Researcher: The target is a STAS/SEC14 domain-containing protein from an Anaerolineae bacterium, and the binder is a nanobody.

Target sequence: MPYNLKWGNDEQTLLYLTLEGALSWEQLYESMQGMKDWADSVSHPIVTITDVTRADKLPLSNVLKLKPAFAIKSENTRLAIIVGMPSFQQTMVNLFMSLYKQLAGEVPVAFVETIEKAEALAARELVK

Starting nanobody: EVQLVESGGGLVQAGGSLRLSCVASGIDLGPGRMAWYRQPPGNERDWVATIRAKGGEYADSVKGRFTVSRDNAKNTLYLQMNSLEPEDTATYYCWDFFHRIWGQGTLVTVSS

Predicted complex (target, then binder):
Amino acid sequence: MPYNLKWGNDEQTLLYLTLEGALSWEQLYESMQGMKDWADSVSHPIVTITDVTRADKLPLSNVLKLKPAFAIKSENTRLAIIVGMPSFQQTMVNLFMSLYKQLAGEVPVAFVETIEKAEALAARELVK
Amino acid sequence: EVQLVESGGGLVQAGGSLRLSCVASGIDLGPGRMAWYRQPPGNERDWVATIRAKGGEYADSVKGRFTVSRDNAKNTLYLQMNSLEPEDTATYYCWDFFHRIWGQGTLVTVSS
């Protein structure tokens, strides 16, 4: 599979989604649904890290298809961190979040370049 | 490598009970969405039940008689089948939505 989920700690407060290779929209939606299923299994707040540094081709050329992806969200996610997303794709995600704020909710999204920066940011968020 | 293996099927009298198990190897099922399907002899696979992080959903034909559950420590999905009827005779399969993998199936035969 071009995606994998794991908990990053025994407390189940840090959730990793790793994307590799080329993903279709269907595969992207399934990965997001999986992340929601895992997030919903706990009642406490979590931080997610989505690592796309090994993803060759993400299907983000059509911003209108982002709407179903944002409907697949969990109420307990305090921060969603995305690692290694090219800047044009970051712009598309940010524009979608700005235009569809009421549909996307209030989950903050952060973009970082490395997994190390993502883990540092998650650690700061989780101690709050 | 990656497998789902069902067990617990067999021959049972109408009105009886069975518990099916679906054990994963090579993957961690976690709290991911999973389902049970069944294939009656000479028929297509029919949906039976789906389990999510919280709660389960059931086909009308099994509601109130079947219960889906899981044990994450054992990497195992269960189907408790009570008040079995001859129409429940089928090969039962588990399905993992995230990994998109079927089990090999376990045969349940309900005699009158």

How does the starting design sit?

Modeller: All three binding loops reach the target. Numbering sequentially along each chain, Pro31 in CDR1 rests against Trp38 and Ser41 of a target helix. In CDR2, Arg52 forms a salt bridge with that helix's Asp37, and Ala53 meets its Ser41. In CDR3, Phe98 lies against the target's strand residues Tyr3, Asn4 and Leu5 and helix residues Ser31 and Gly34, while Arg100 leans on target Met1. Every structure and outcome here is a computed view of the interface, with no laboratory measurement behind it.

Researcher: With that as the baseline, what does changing the nanobody's Gly32 to Ser do?

Modeller: It is predicted to bind far worse. Gly32 only grazes target Asp37 and Trp38, and the serine variant cannot be placed reliably. Glycine may be needed for its small size or for the backbone angles it allows.

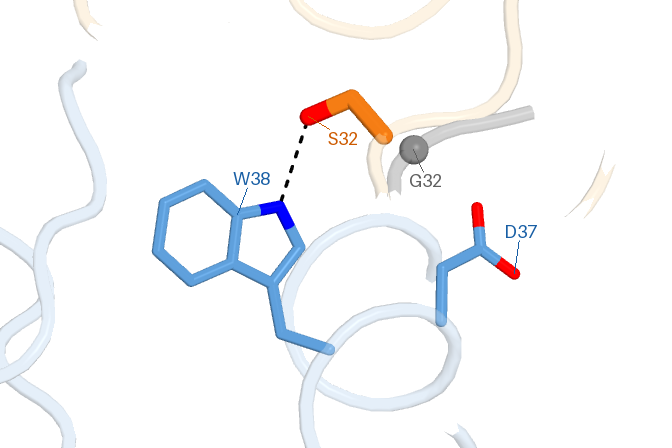
Gly32 to Ser, with the old residue in gray, the new in orange and target Asp37 and Trp38 in blue. Here and below, any dashes link polar atoms that lie close in one sampled model; the discussion ignores those that don't recur across predictions.

Researcher: And Gly30 to Asn, in the same loop?

Modeller: That ranks lower. Gly30 brushes target Trp38, and with asparagine the complex becomes uncertain. There is little contact to lose, so the cost may lie in the shape of CDR1.

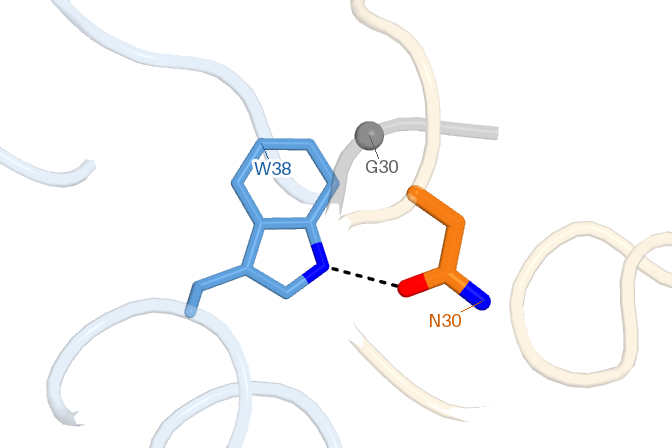
Gly30 to Asn, beside target Trp38.

Researcher: What about His99 to Trp in CDR3?

Modeller: The predicted effect is negative. His99 has only a glancing contact with target Met1, and no dependable binding mode emerges with tryptophan. The larger ring may be hard to accommodate here.

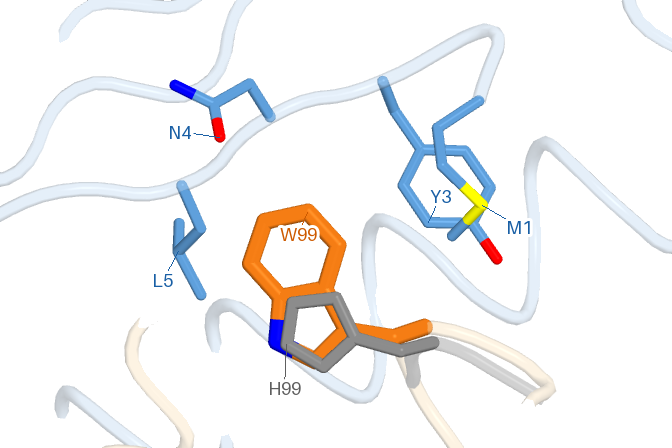
His99 to Trp, with target Met1, Tyr3, Asn4 and Leu5.

Researcher: Next door, Arg100 to Leu?

Modeller: It is computed to be strongly unfavorable. Arg100 lies against target Met1, whereas the leucine variant has no clear placement. Leucine might seem a natural partner for methionine, but this position may need a polar tip or an unbranched stem.

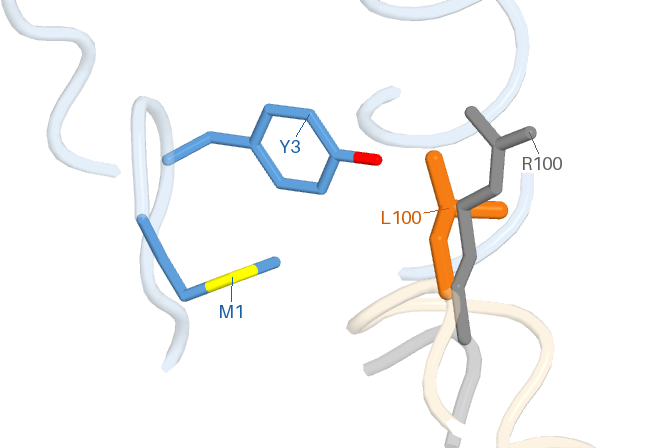
Arg100 to Leu, near target Met1 and Tyr3.

Researcher: How do Gly32 to Phe, Arg52 to Leu and Phe98 to His fare together?

Modeller: They rank far lower, with no trustworthy complex. The set puts bulk beside target Asp37 and Trp38, removes the charge that pairs with Asp37, and makes the ring against the target strand more polar. Any of these could contribute.

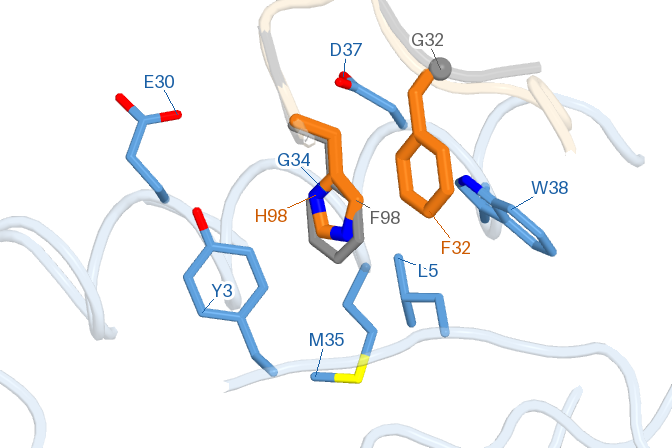
Phe98 to His and Gly32 to Phe, overlaid on the baseline pose, with target Tyr3, Leu5, Asp37 and Trp38.

Researcher: Back in CDR1, Arg33 to Tyr?

Modeller: This is expected to hurt badly. Arg33 only skims target Asp37, yet the fit becomes unreliable with tyrosine. Positive charge may matter near this acidic helix even without close contact.

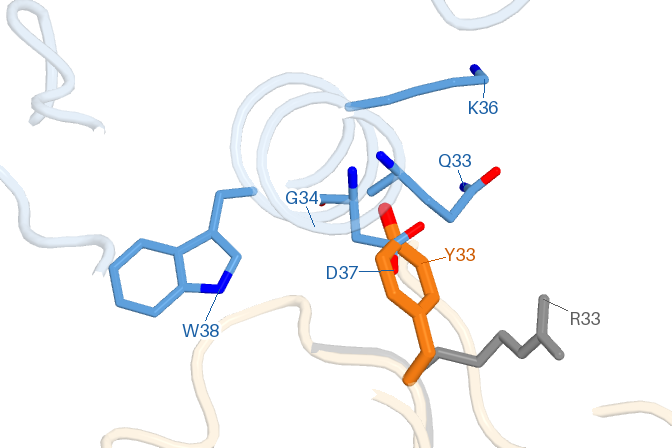
Arg33 to Tyr, overlaid on the baseline pose, with target Gln33, Asp37 and Trp38.

Researcher: What comes of Gly32 to Pro, Ala53 to Pro and Phe98 to Met?

Modeller: The combination is predicted to bind much worse, and its position is unresolved. Prolines could distort the loops near target Trp38 and Ser41, while methionine gives up the flat ring against target Tyr3 and Leu5. This round cannot separate those effects.

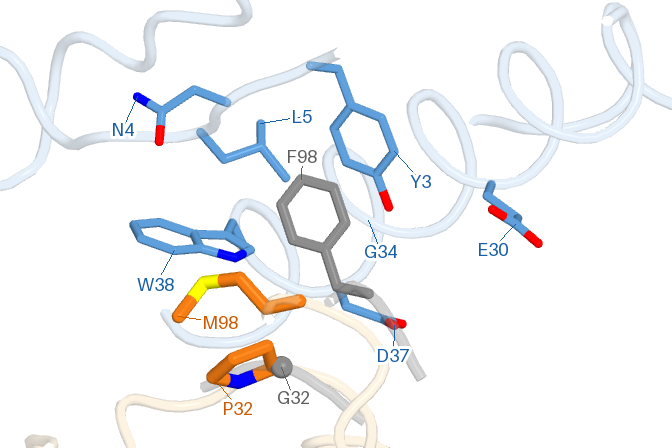
Phe98 to Met and Gly32 to Pro, with target Tyr3, Leu5, Asp37 and Trp38.

Researcher: And Pro31 to Leu alone?

Modeller: It ranks far below the baseline. Pro31 nestles against target Trp38 and Ser41, and leucine yields no convincing replacement for that arrangement. Proline both stiffens a loop and sits well on aromatic rings, so hydrophobicity alone is probably insufficient.

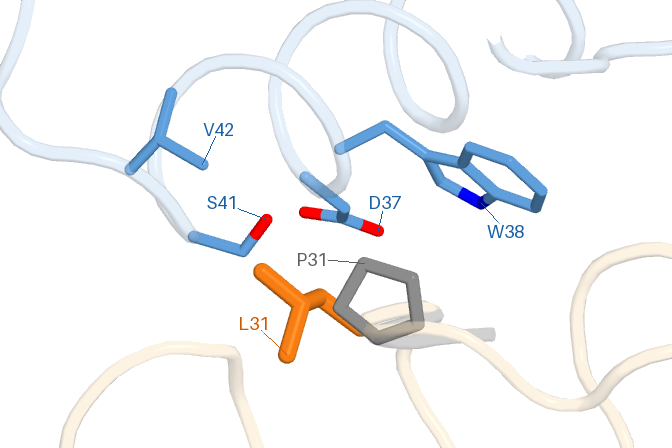
Pro31 to Leu, overlaid on the baseline pose, with target Trp38, Ser41 and Val42.

Researcher: What does Gly30 to Arg do?

Modeller: The predicted effect is strongly negative. Glycine's light contact with target Trp38 gives way to an uncertain complex. Since asparagine also ranks lower, the loop may need glycine's flexibility just ahead of its proline.

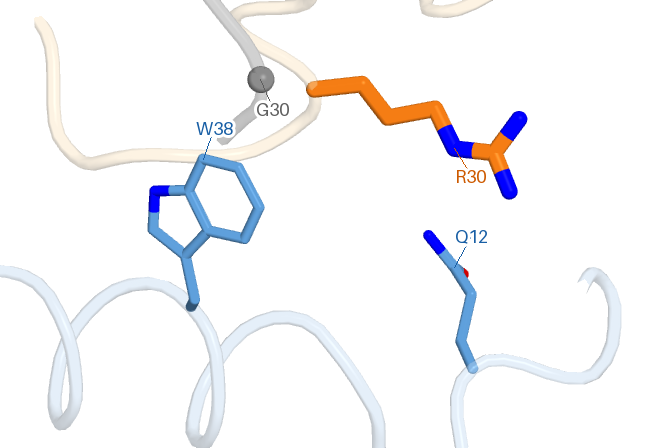
Gly30 to Arg, with target Gln12 and Trp38.

Researcher: How about Pro31 to Val, Arg52 to Gln and Phe97 to His?

Modeller: Together they are computed to be highly unfavorable, with no reliable docking. They remove the proline at target Trp38 and the charge facing target Asp37, and alter a CDR3 ring that grazes target Glu30. No single change can be assigned the blame.

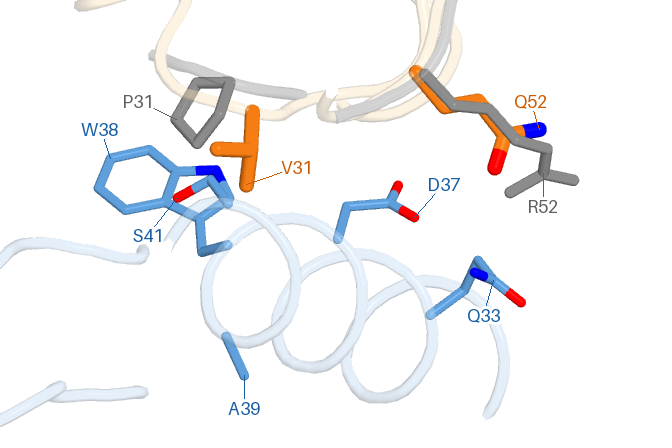
Pro31 to Val and Arg52 to Gln, overlaid on the baseline pose, with target Gln33, Asp37, Trp38 and Ser41.

Researcher: And Pro31 to Asp?

Modeller: It is predicted to bind far worse. The fit against target Trp38 and Ser41 has no credible counterpart in this variant. Like leucine, aspartate lacks proline's ring, and it may also repel target Asp37.

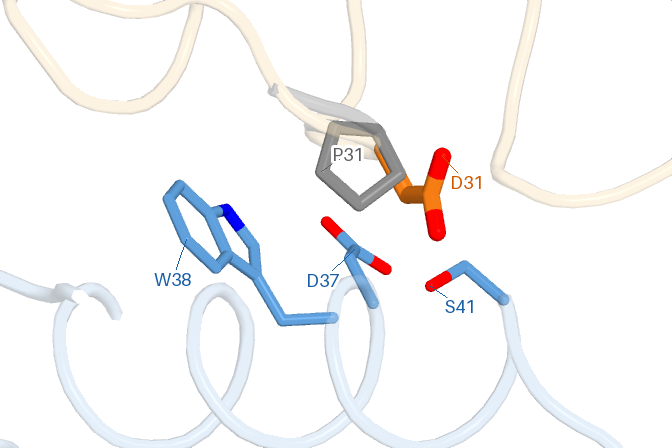
Pro31 to Asp, overlaid on the baseline pose, with target Asp37, Trp38 and Ser41.

Researcher: Earlier in CDR1, Leu29 to Val?

Modeller: The ranking is essentially unchanged. Both residues make only marginal contact with target Trp38, so shortening the side chain seems to matter little. The starting design remains the baseline.

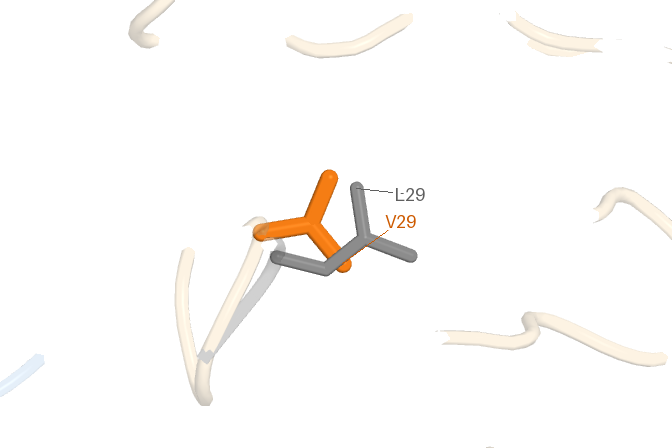
Leu29 to Val, with no target residue close enough to be drawn.

Researcher: What happens with Arg100 to Gln?

Modeller: It is predicted to bind better, and becomes the baseline. Glutamine rests on target Met1 just as arginine does, so the contacts do not explain the gain. Given leucine's result, a neutral but polar side chain may suit this spot.

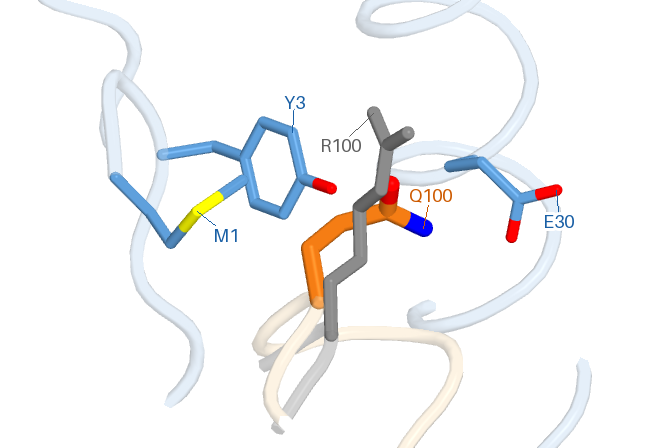
Arg100 to Gln, with target Met1, Tyr3 and Glu30.

Researcher: In CDR2, what about Ala53 to Ser, Lys54 to Arg and Gly56 to Thr?

Modeller: The set ranks higher, and all three are carried forward. In the preceding baseline, Ala53 sits against target Asp40 and Ser41. Ser53 instead meets target Asp37 and Asp40, hydrogen bonding through its own backbone to Asp37 and also to that residue's backbone. Arg54 lies against target Asp40, which lysine only brushed, and position 56 makes no lasting contact either way. The nanobody's Arg52 also gains a hydrogen bond to target Gln33, alongside packing and a salt bridge with Asp37. This richer polar network plausibly helps, though the round isolates no single change.

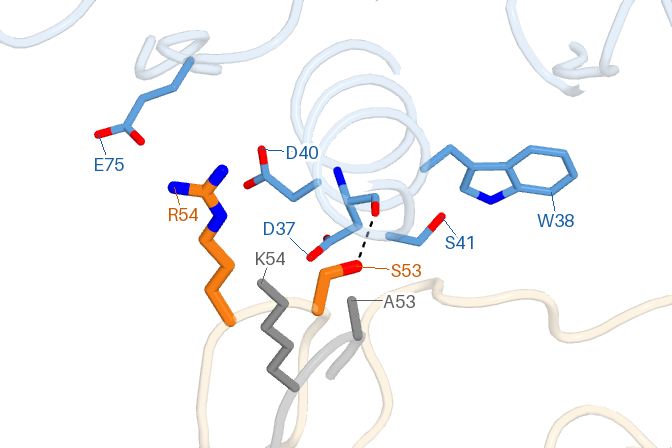
Ala53 to Ser and Lys54 to Arg, with target Asp37, Asp40, Ser41 and Glu75.

Researcher: From there, Arg33 to Leu, Ser53 to Ile and Phe97 to Tyr?

Modeller: These are expected to hurt greatly. In the current baseline, Arg33 forms a salt bridge with target Glu30, Phe97 lies against that same glutamate, and Ser53 bonds to target Asp37. The variant has no dependable placement, perhaps because hydrophobic side chains replace the polar partners of those acids.

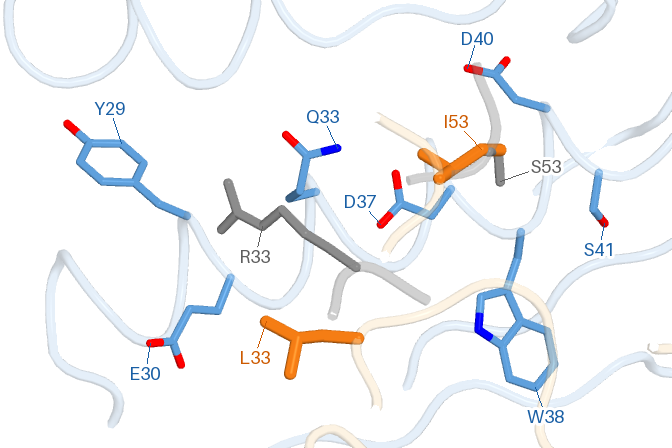
Ser53 to Ile and Arg33 to Leu, with target Glu30, Gln33, Asp37 and Asp40.

Researcher: And Arg52 to Tyr, Ser53 to Arg and Phe98 to Ile?

Modeller: That variant ranks much lower, and its binding mode is unclear. It removes the arginine that engages target Gln33 and Asp37, enlarges the neighboring serine, and loses the aromatic ring at the target strand. Both CDR2 and CDR3 may be disturbed.

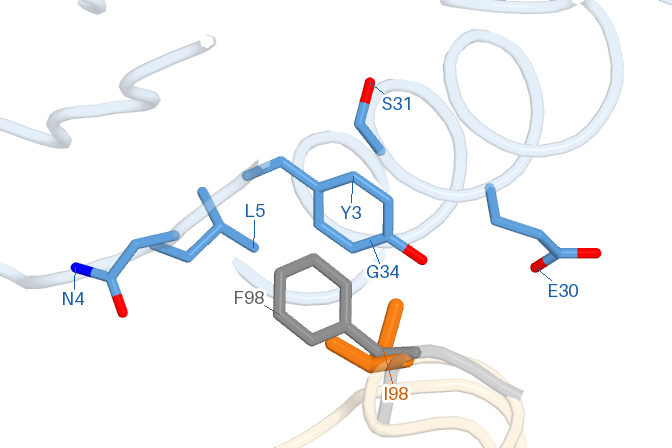
Phe98 to Ile, overlaid on the baseline pose, with target Tyr3, Leu5, Ser31 and Gly34.

Researcher: What does Arg33 to Asn do by itself?

Modeller: It is computed to be very unfavorable. Short, neutral asparagine cannot reproduce the salt bridge to target Glu30, and no reliable complex emerges. With tyrosine also far lower, arginine's reach and charge both look useful.

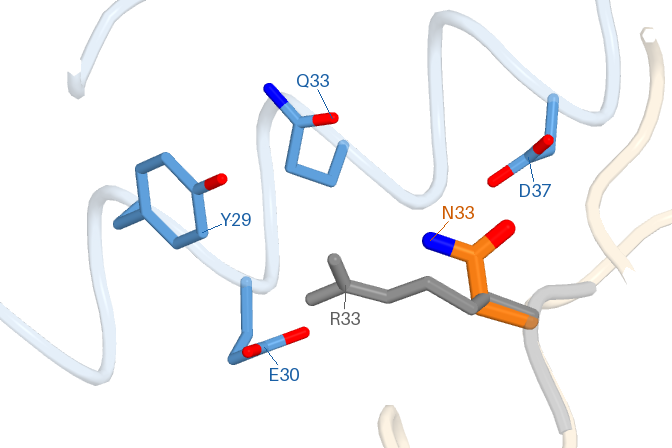
Arg33 to Asn, overlaid on the baseline pose, with target Tyr29, Glu30, Gln33 and Asp37.

Researcher: What about returning Arg54 to Lys?

Modeller: The predicted effect is positive, and lysine joins the baseline. Both side chains lie against target Asp40, so the contacts leave the preference unexplained. The result suggests that the earlier CDR2 gain comes from Ser53, Thr56 or both.

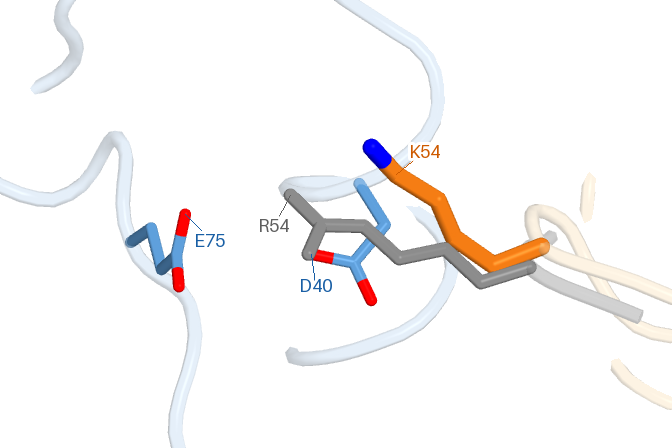
Arg54 to Lys, with target Asp40 and Glu75.

Researcher: And Phe98 to Asp?

Modeller: It is predicted to bind far worse, so the baseline stands. Phe98 contacts target Tyr3, Asn4, Leu5, Ser31 and Gly34, with a backbone hydrogen bond to Tyr3. Aspartate leaves the placement in doubt, probably because a small charged group cannot fill that space and is costly to bury.

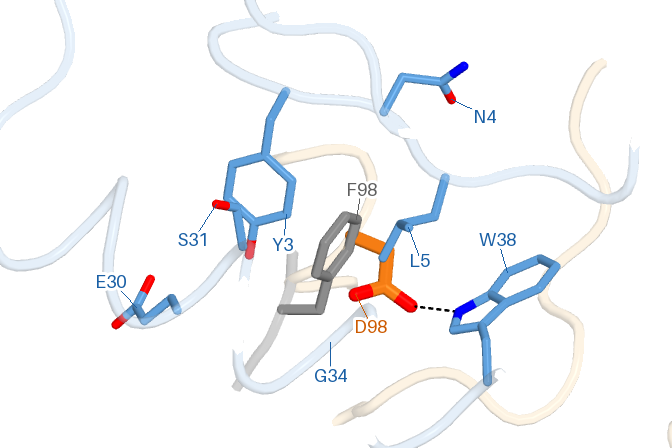
Phe98 to Asp, with target Tyr3, Asn4, Leu5, Ser31 and Gly34.

Researcher: Which design ranks highest overall?

Modeller: The one carrying Ala53 to Ser, Gly56 to Thr and Arg100 to Gln. It ranks far above the start, although its interface is predicted with only moderate confidence.

Its sequence: EVQLVESGGGLVQAGGSLRLSCVASGIDLGPGRMAWYRQPPGNERDWVATIRSKGTEYADSVKGRFTVSRDNAKNTLYLQMNSLEPEDTATYYCWDFFHQIWGQGTLVTVSS

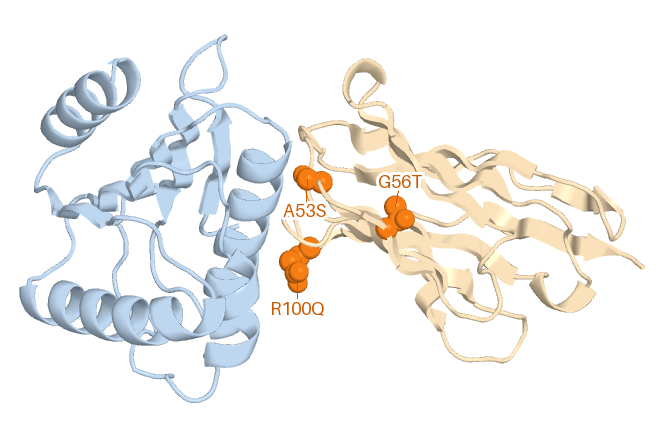
The whole final complex, with the target in pale blue, the nanobody in pale orange and the side chains that differ from the start as orange spheres.

Researcher: So what does this target want from a binder?

Modeller: The predictions favor positive and polar partners along its acidic helix: Arg33 for target Glu30, Arg52 for target Gln33 and Asp37, a small hydrogen-bonding Ser53 at target Asp37, and Lys54 at target Asp40. Ser53's benefit is seen only together with Thr56.

They also favor rings for packing, with Pro31 on target Trp38 and Ser41, and Phe98 between the target's strand and helix. Phe97 rests on target Glu30, though it is never varied alone. Beside target Met1, glutamine is preferred at position 100.

The changes they disfavor are adding side chains at the nanobody's Gly30 or Gly32, replacing Pro31 or Arg33, and placing aspartate at 98, tryptophan at 99 or leucine at 100. Even a residue that hardly contacts the target may be holding its loop in shape.